# Side-chain variants of a minibinder against the acetylase RimI

The site on ribosomal protein S18 acetylase RimI from Rhodospirillales posed a problem of mixed chemistry. Aliphatic side chains on its strands lay among histidines, polar loops and helices carrying both acidic and basic groups. A binder had to cover the nonpolar surface without leaving nearby polar groups stripped of water and short of partners.

Target sequence: MPAGEGVRIAIRSARSADSERCAEIFLHGRRQAFSWQPADRFGLDDYYDCVREDSVLVAEADGTVVGFVSLDPQAGVIHNLFIDPGWHKRGIGSALLREALALLRGGPHPVELACAARNAAARAFYERNGWTPVSTPSDQPDALVLYRLSRAG

Starting minibinder, 68 residues: SKEAKIQEIVNLAAEQGLLPKGLIANIAFMLGVPADEVFRALAEDPDLEVRLEEQYGLPFVRVKRRPQ

All structures and effects described here came from computational prediction, and no binding was measured. A script chose the mutations, and each design was built on the running best and compared with it. Mutations always refer to the binder.

## L19->H and L58->Y

Combining L19->H in strand 1 with L58->Y in strand 3 was predicted to destabilize the complex severely. Binder L19 had only grazed target E112 and L146, while L58 had rested against target Q74 and A75. The variant could not be placed reliably on the target, so there were no new contacts to explain the loss or assign it to either mutation. The start remained the running best.

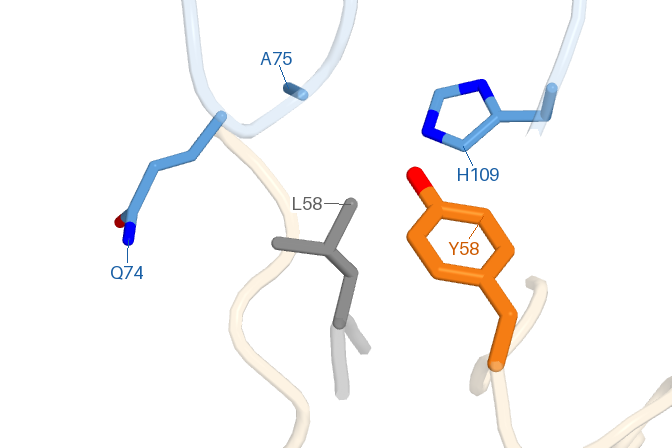
L58->Y laid onto the earlier design's pose, with the old side chain gray, the new one orange, and target Q74, A75 and H109 blue. Here and below, any dashes link polar atoms that lie close in one sampled model; the text goes by what most predictions agree on, which may be fewer bonds.

## I27->Y and L58->K

Computed binding went down with I27->Y in helix 2 and L58->K. The tyrosine covered target A114 and L144, as isoleucine had. The lysine formed a salt bridge with target D72 and kept Q74 but lost A75. An exposed salt bridge often barely repays the cost of displacing water, and a rigid ring may have suited the strand surface poorly, but the effects were not separated. Neither mutation was kept.

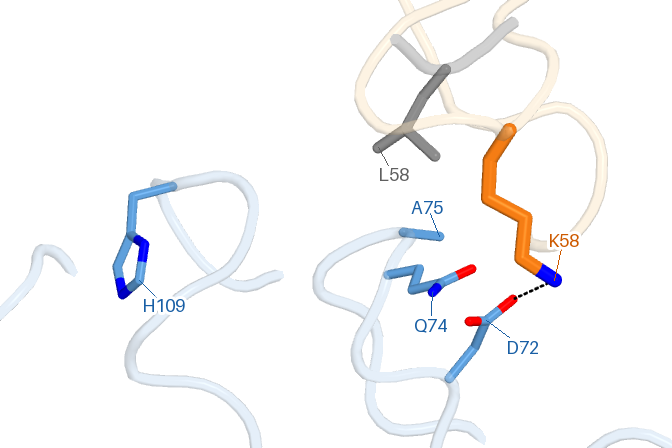
L58->K beside target D72, Q74, A75 and H109.

## N26->S and F29->Y

The helix 2 pair N26->S and F29->Y was predicted to destabilize the complex. Serine still touched target H79, as asparagine had. Binder F29 had lain against target F26, R30, D46 and C50, whereas tyrosine retained only C50. The added hydroxyl may have been hard to accommodate, or serine may have been too short to engage H79 well. The pair was dropped.

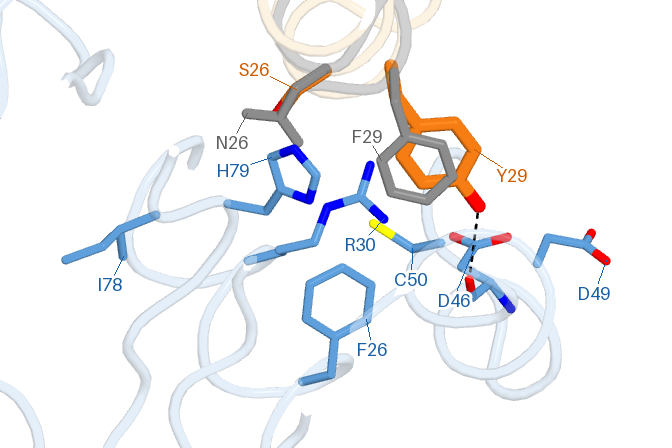
F29->Y and N26->S with target F26, R30, D46, C50 and H79.

## N26->H

With N26->H alone, computed binding went up. Asparagine had simply leaned on target H79; histidine preserved that packing and added a hydrogen bond to the H79 backbone. The imidazole ring offers both a flat face and hydrogen-bonding nitrogens, which probably suited this polar part of the target strand. This design became the running best.

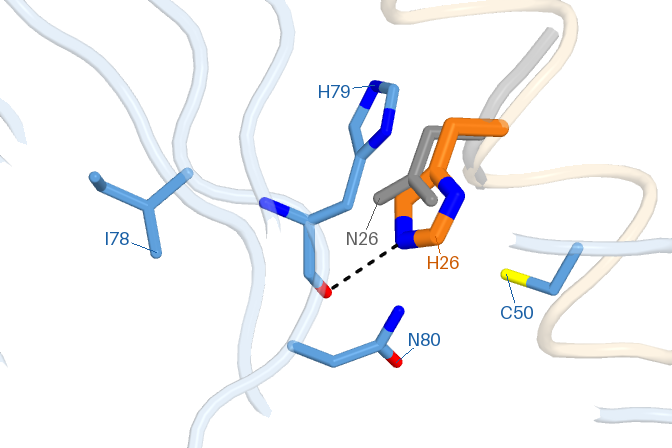
N26->H near target C50, I78, H79 and N80.

## F29->D and D36->S

F29->D, together with D36->S in helix 3, sent computed binding down. Aspartate gave up the phenyl ring's packing and only brushed target R30, R41 and C50. Position 36 had no lasting target contact with either side chain. A carboxylate close to target D46 and D49 was the likelier cause, although an indirect effect of D36->S could not be excluded. Both mutations were discarded.

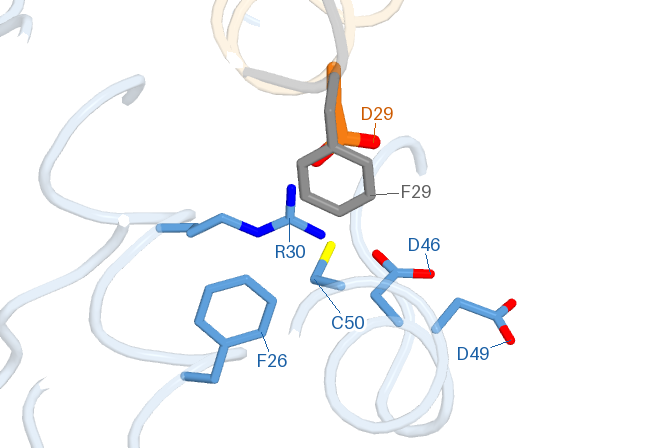
F29->D among target F26, R30, D46, D49 and C50.

## E8->H and F29->N

Computed binding held about level with E8->H in helix 1 and F29->N. Position 8 traded a hydrogen bond with target S138 for one with the L144 backbone, staying against A143. Asparagine at 29 lost the ring's packing much as aspartate had. This suggested that charge had mattered more than lost packing in the aspartate design, though H8 could have masked a cost here. The running best was unchanged.

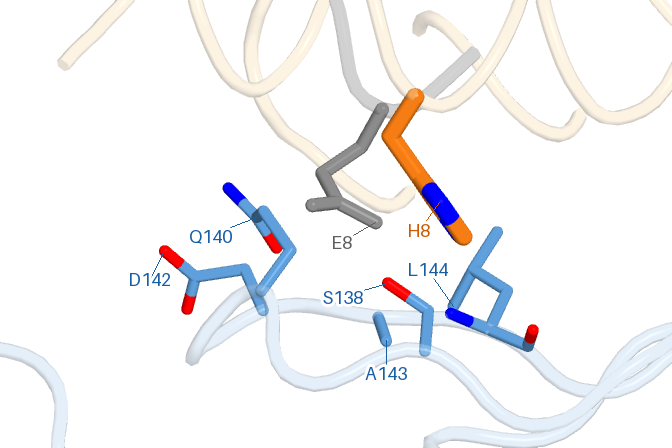
E8->H alongside target S138, Q140, A143 and L144.

## I27->M and L58->V

The design carrying I27->M and L58->V was predicted to stabilize the complex. Methionine kept target A114 and L144 and also reached L146, while the smaller valine preserved contact with target Q74 and A75. Binder L12 and L19 also settled onto target L146, and binder E8 gained a hydrogen bond to the target L144 backbone.

Flexible, unbranched methionine plausibly helped close a hydrophobic cluster around L146, but neither mutation was tested alone. Both were carried forward with H26 as the running best.

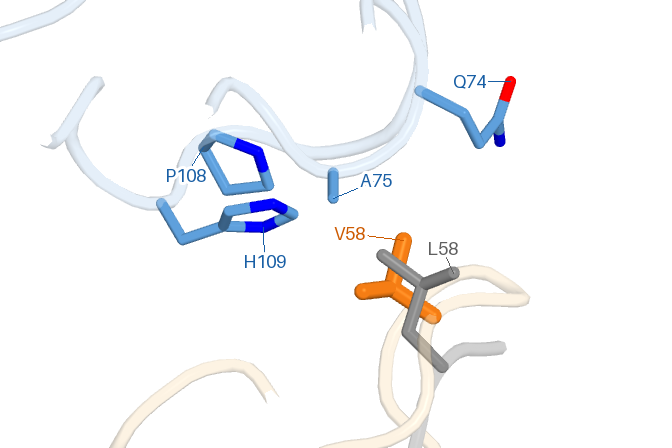
L58->V next to target Q74, A75, P108 and H109.

## H26->T

Computed binding fell with H26->T. Threonine still packed against target H79, but its hydrogen bond went to that residue's side chain instead of its backbone. Together with the asparagine comparison, this suggested that the backbone bond, the ring's broader surface, or both gave histidine its advantage. H26 stayed.

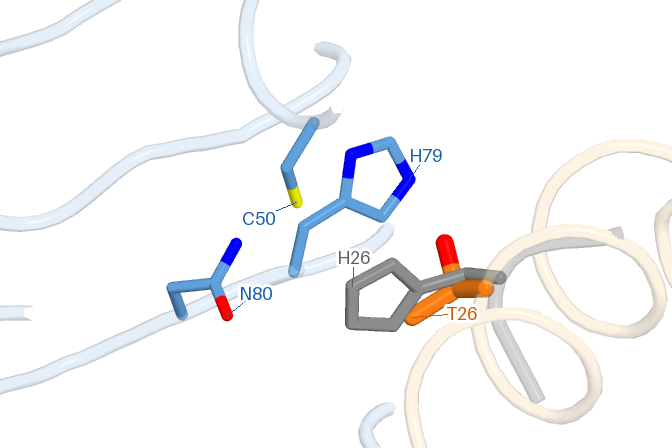
H26->T with target C50, H79 and N80.

## Q16->I and P20->F

Q16->I in helix 1 and P20->F in strand 1 left predicted stability essentially unchanged. Isoleucine lay against target V134 and S135 but could not reproduce glutamine's hydrogen bonds to the V134 backbone and R148. Where proline had touched target V77, phenylalanine also spread over A75, G76, G106, H109 and E112. A gain may have cancelled a loss, or the wider coverage may have added little. Neither mutation was retained.

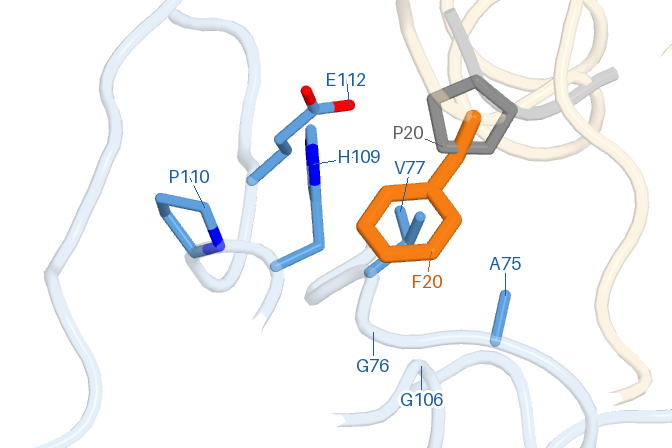
P20->F against target A75, G76, V77, G106, H109 and E112.

## E8->H

On its own, E8->H made no appreciable difference to computed binding. Histidine lost glutamate's hydrogen bond to target S138, kept the bond to the L144 backbone, and packed against Q140 and L144 as well as A143. Binder E15 picked up hydrogen bonds to target T136. The exchange along this loop appeared roughly even, and E8 remained.

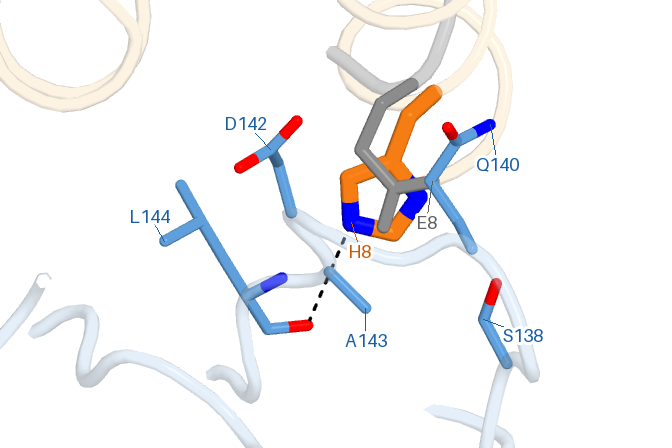
E8->H by target S138, Q140, D142, A143 and L144.

## F60->R

F60->R in strand 3 was predicted to neither stabilize nor destabilize the complex noticeably. Arginine maintained phenylalanine's contact with target H109 and added a hydrogen bond to it, while binder Q55 and Y56 also engaged that histidine. The new bonds may merely have replaced bonds to water. The running best kept F60.

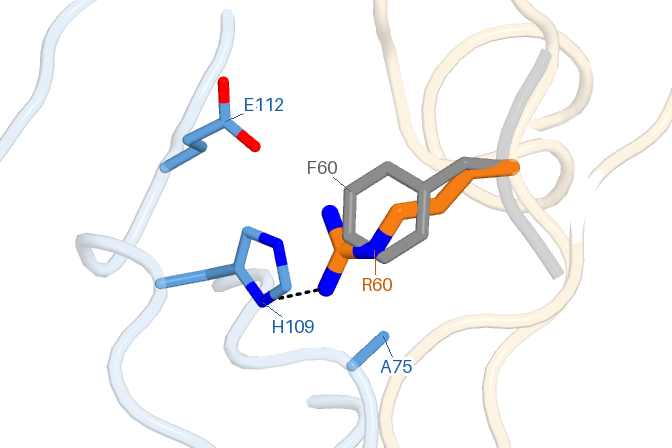
F60->R near target A75, H109 and E112.

## L31->I

Computed binding scarcely moved after L31->I in helix 2. Both isomers packed against target D142 and L144, although the hydrogen bond from the binder backbone to target R41 disappeared with isoleucine. Aliphatic packing seemed sufficient here even without that bond. The mutation was not adopted.

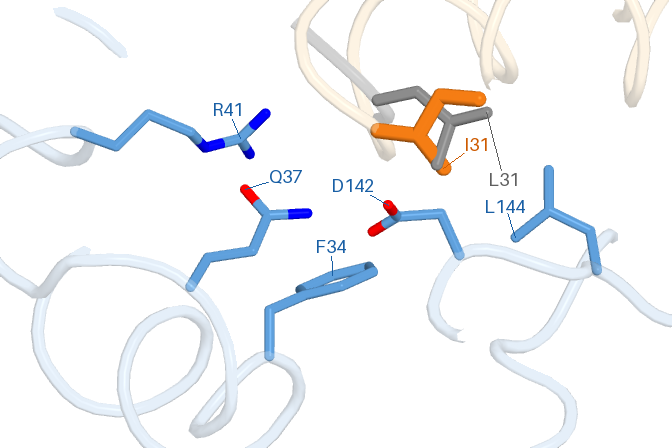
L31->I amid target F34, Q37, R41, D142 and L144.

## F29->K

The single mutation F29->K left computed binding about where it was. Lysine lost the ring's contacts with target F26, R30 and D46, kept C50, and hydrogen-bonded to the D49 backbone. An aromatic side chain was therefore dispensable in the model. Tolerance of a positive charge also fitted the idea that nearby acidic residues had disfavored aspartate. F29 was retained.

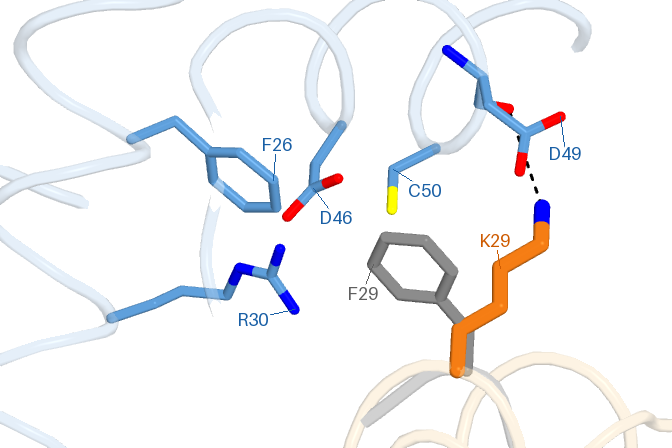
F29->K facing target F26, R30, D46, D49 and C50.

## Q16->M and F60->M

Predicted stability was much the same with Q16->M and F60->M. M16 replaced glutamine's hydrogen bonds with packing on target V134 and stayed against L146, while M60 nearly lost touch with target H109. Unless opposing effects cancelled, neither the amide at 16 nor the ring at 60 was essential. The design was set aside.

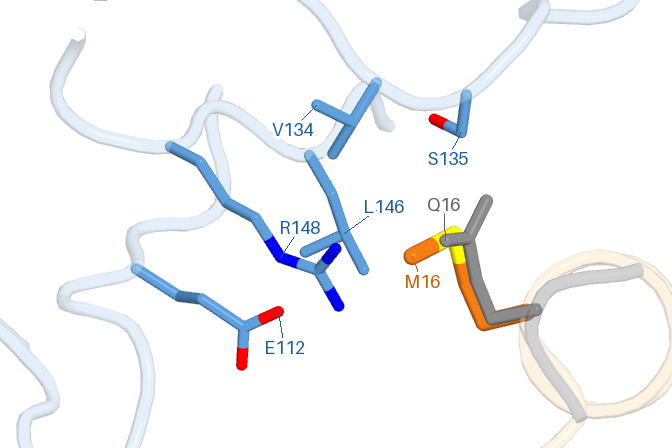
Q16->M beside target V134, S135, L146 and R148.

## E8->H and F29->K

Bringing E8->H and F29->K together produced no clear shift in computed binding. H8 again exchanged the bond to target S138 for packing on Q140 and L144, and K29 retained only target C50 from the ring's former neighbors. These individually neutral mutations showed no sign of reinforcing each other, and the running best stood.

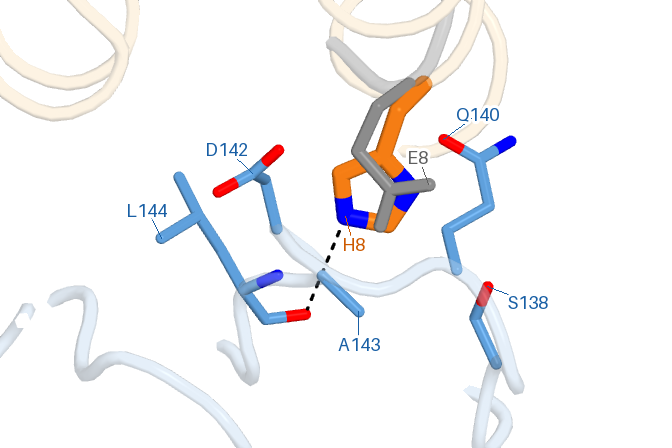
E8->H with target S138, Q140, A143 and L144 around it.

## L12->F and L18->K

L12->F in helix 1 with L18->K in strand 1 was predicted to destabilize the complex. Phenylalanine extended beyond target L146 to S135 and L144, while lysine lost leucine's faint contact with target R148. Binder Q16 lost its hydrogen bonds, and binder E8 its bond to the target L144 backbone.

Those bonds had been expendable in other designs, so their loss was an incomplete explanation. Crowding by the ring or repulsion between lysine and target R148 could have contributed. Neither mutation was kept.

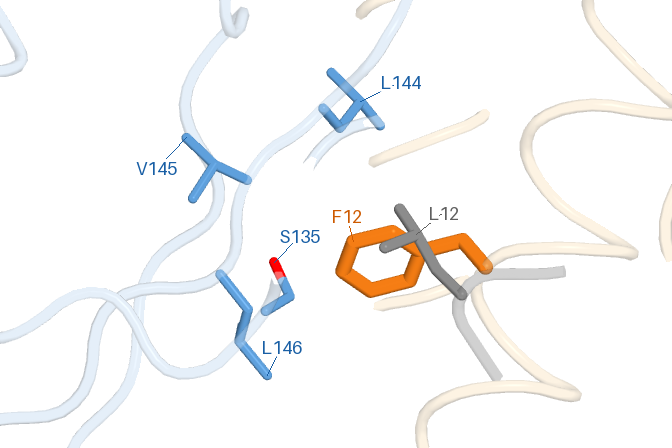
L12->F over target S135, L144, V145 and L146.

## L31->V and Y56->W

Computed binding stayed roughly constant with L31->V and the loop mutation Y56->W. Valine preserved the packing on target D142 and L144 and the backbone bond to R41. Tryptophan shifted from target G107 and P108 to H109, while its backbone still bonded to Q74. Both positions appeared to accept a change of size within the same chemical class. The running best was not replaced.

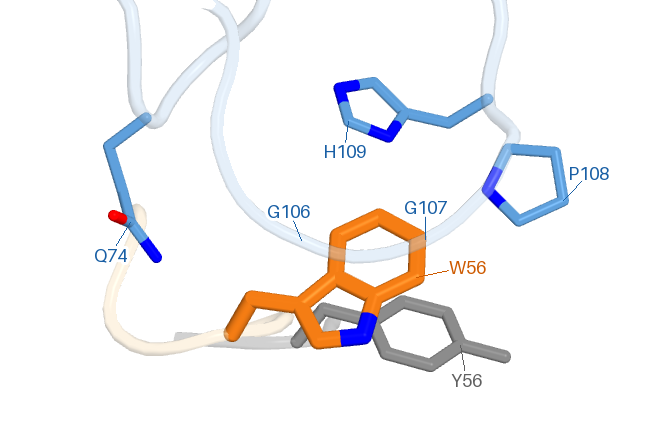
Y56->W near target Q74, G107, P108 and H109.

## The overall best and what the predictions favored

The highest-ranked design carried N26->H, I27->M and L58->V, and its computed binding was far above that of the start, with a confidently modelled interface.

Final sequence: SKEAKIQEIVNLAAEQGLLPKGLIAHMAFMLGVPADEVFRALAEDPDLEVRLEEQYGVPFVRVKRRPQ

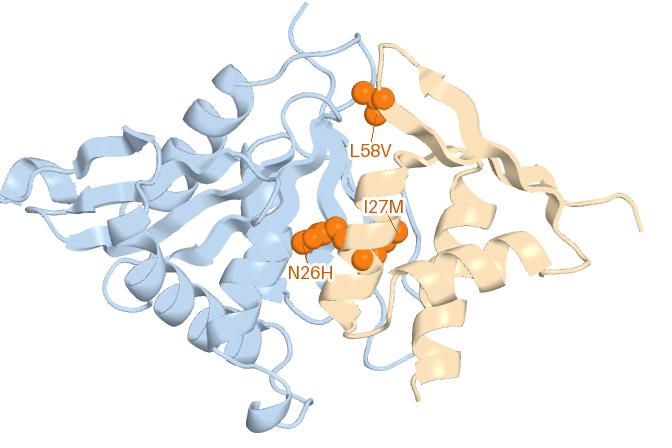
The whole final complex, with the target pale blue, the binder pale orange, and side chains that differ from the start as orange spheres.

The predictions favored an interface centered on binder helix 2. The clearest preference was histidine at 26, packed against target H79 and bonded to its backbone; asparagine and threonine both ranked lower. Flexible, nonpolar methionine at 27, over target A114, L144 and L146, was favored jointly with compact valine at 58, against target Q74 and A75. Binder L12, L19, L23 and M30 supplied surrounding nonpolar contacts, though L23 and M30 were never varied.

Position 31 accepted each branched aliphatic residue tried, and positions 8, 16, 20, 56 and 60 tolerated substitution, sometimes tested only in pairs. Extra contacts there did not raise computed binding. Position 29 accepted phenylalanine or lysine, and asparagine alongside H8.

On evidence from paired mutations only, the predictions argued against aspartate or tyrosine at 29, serine at 26, bulky rings at 12 and 27, tyrosine or lysine at 58, and polar replacements for the leucines at 18 and 19. Overall, they favored well-fitted nonpolar side chains over the target's strands, next to a ring that could hydrogen-bond to the backbone of target H79.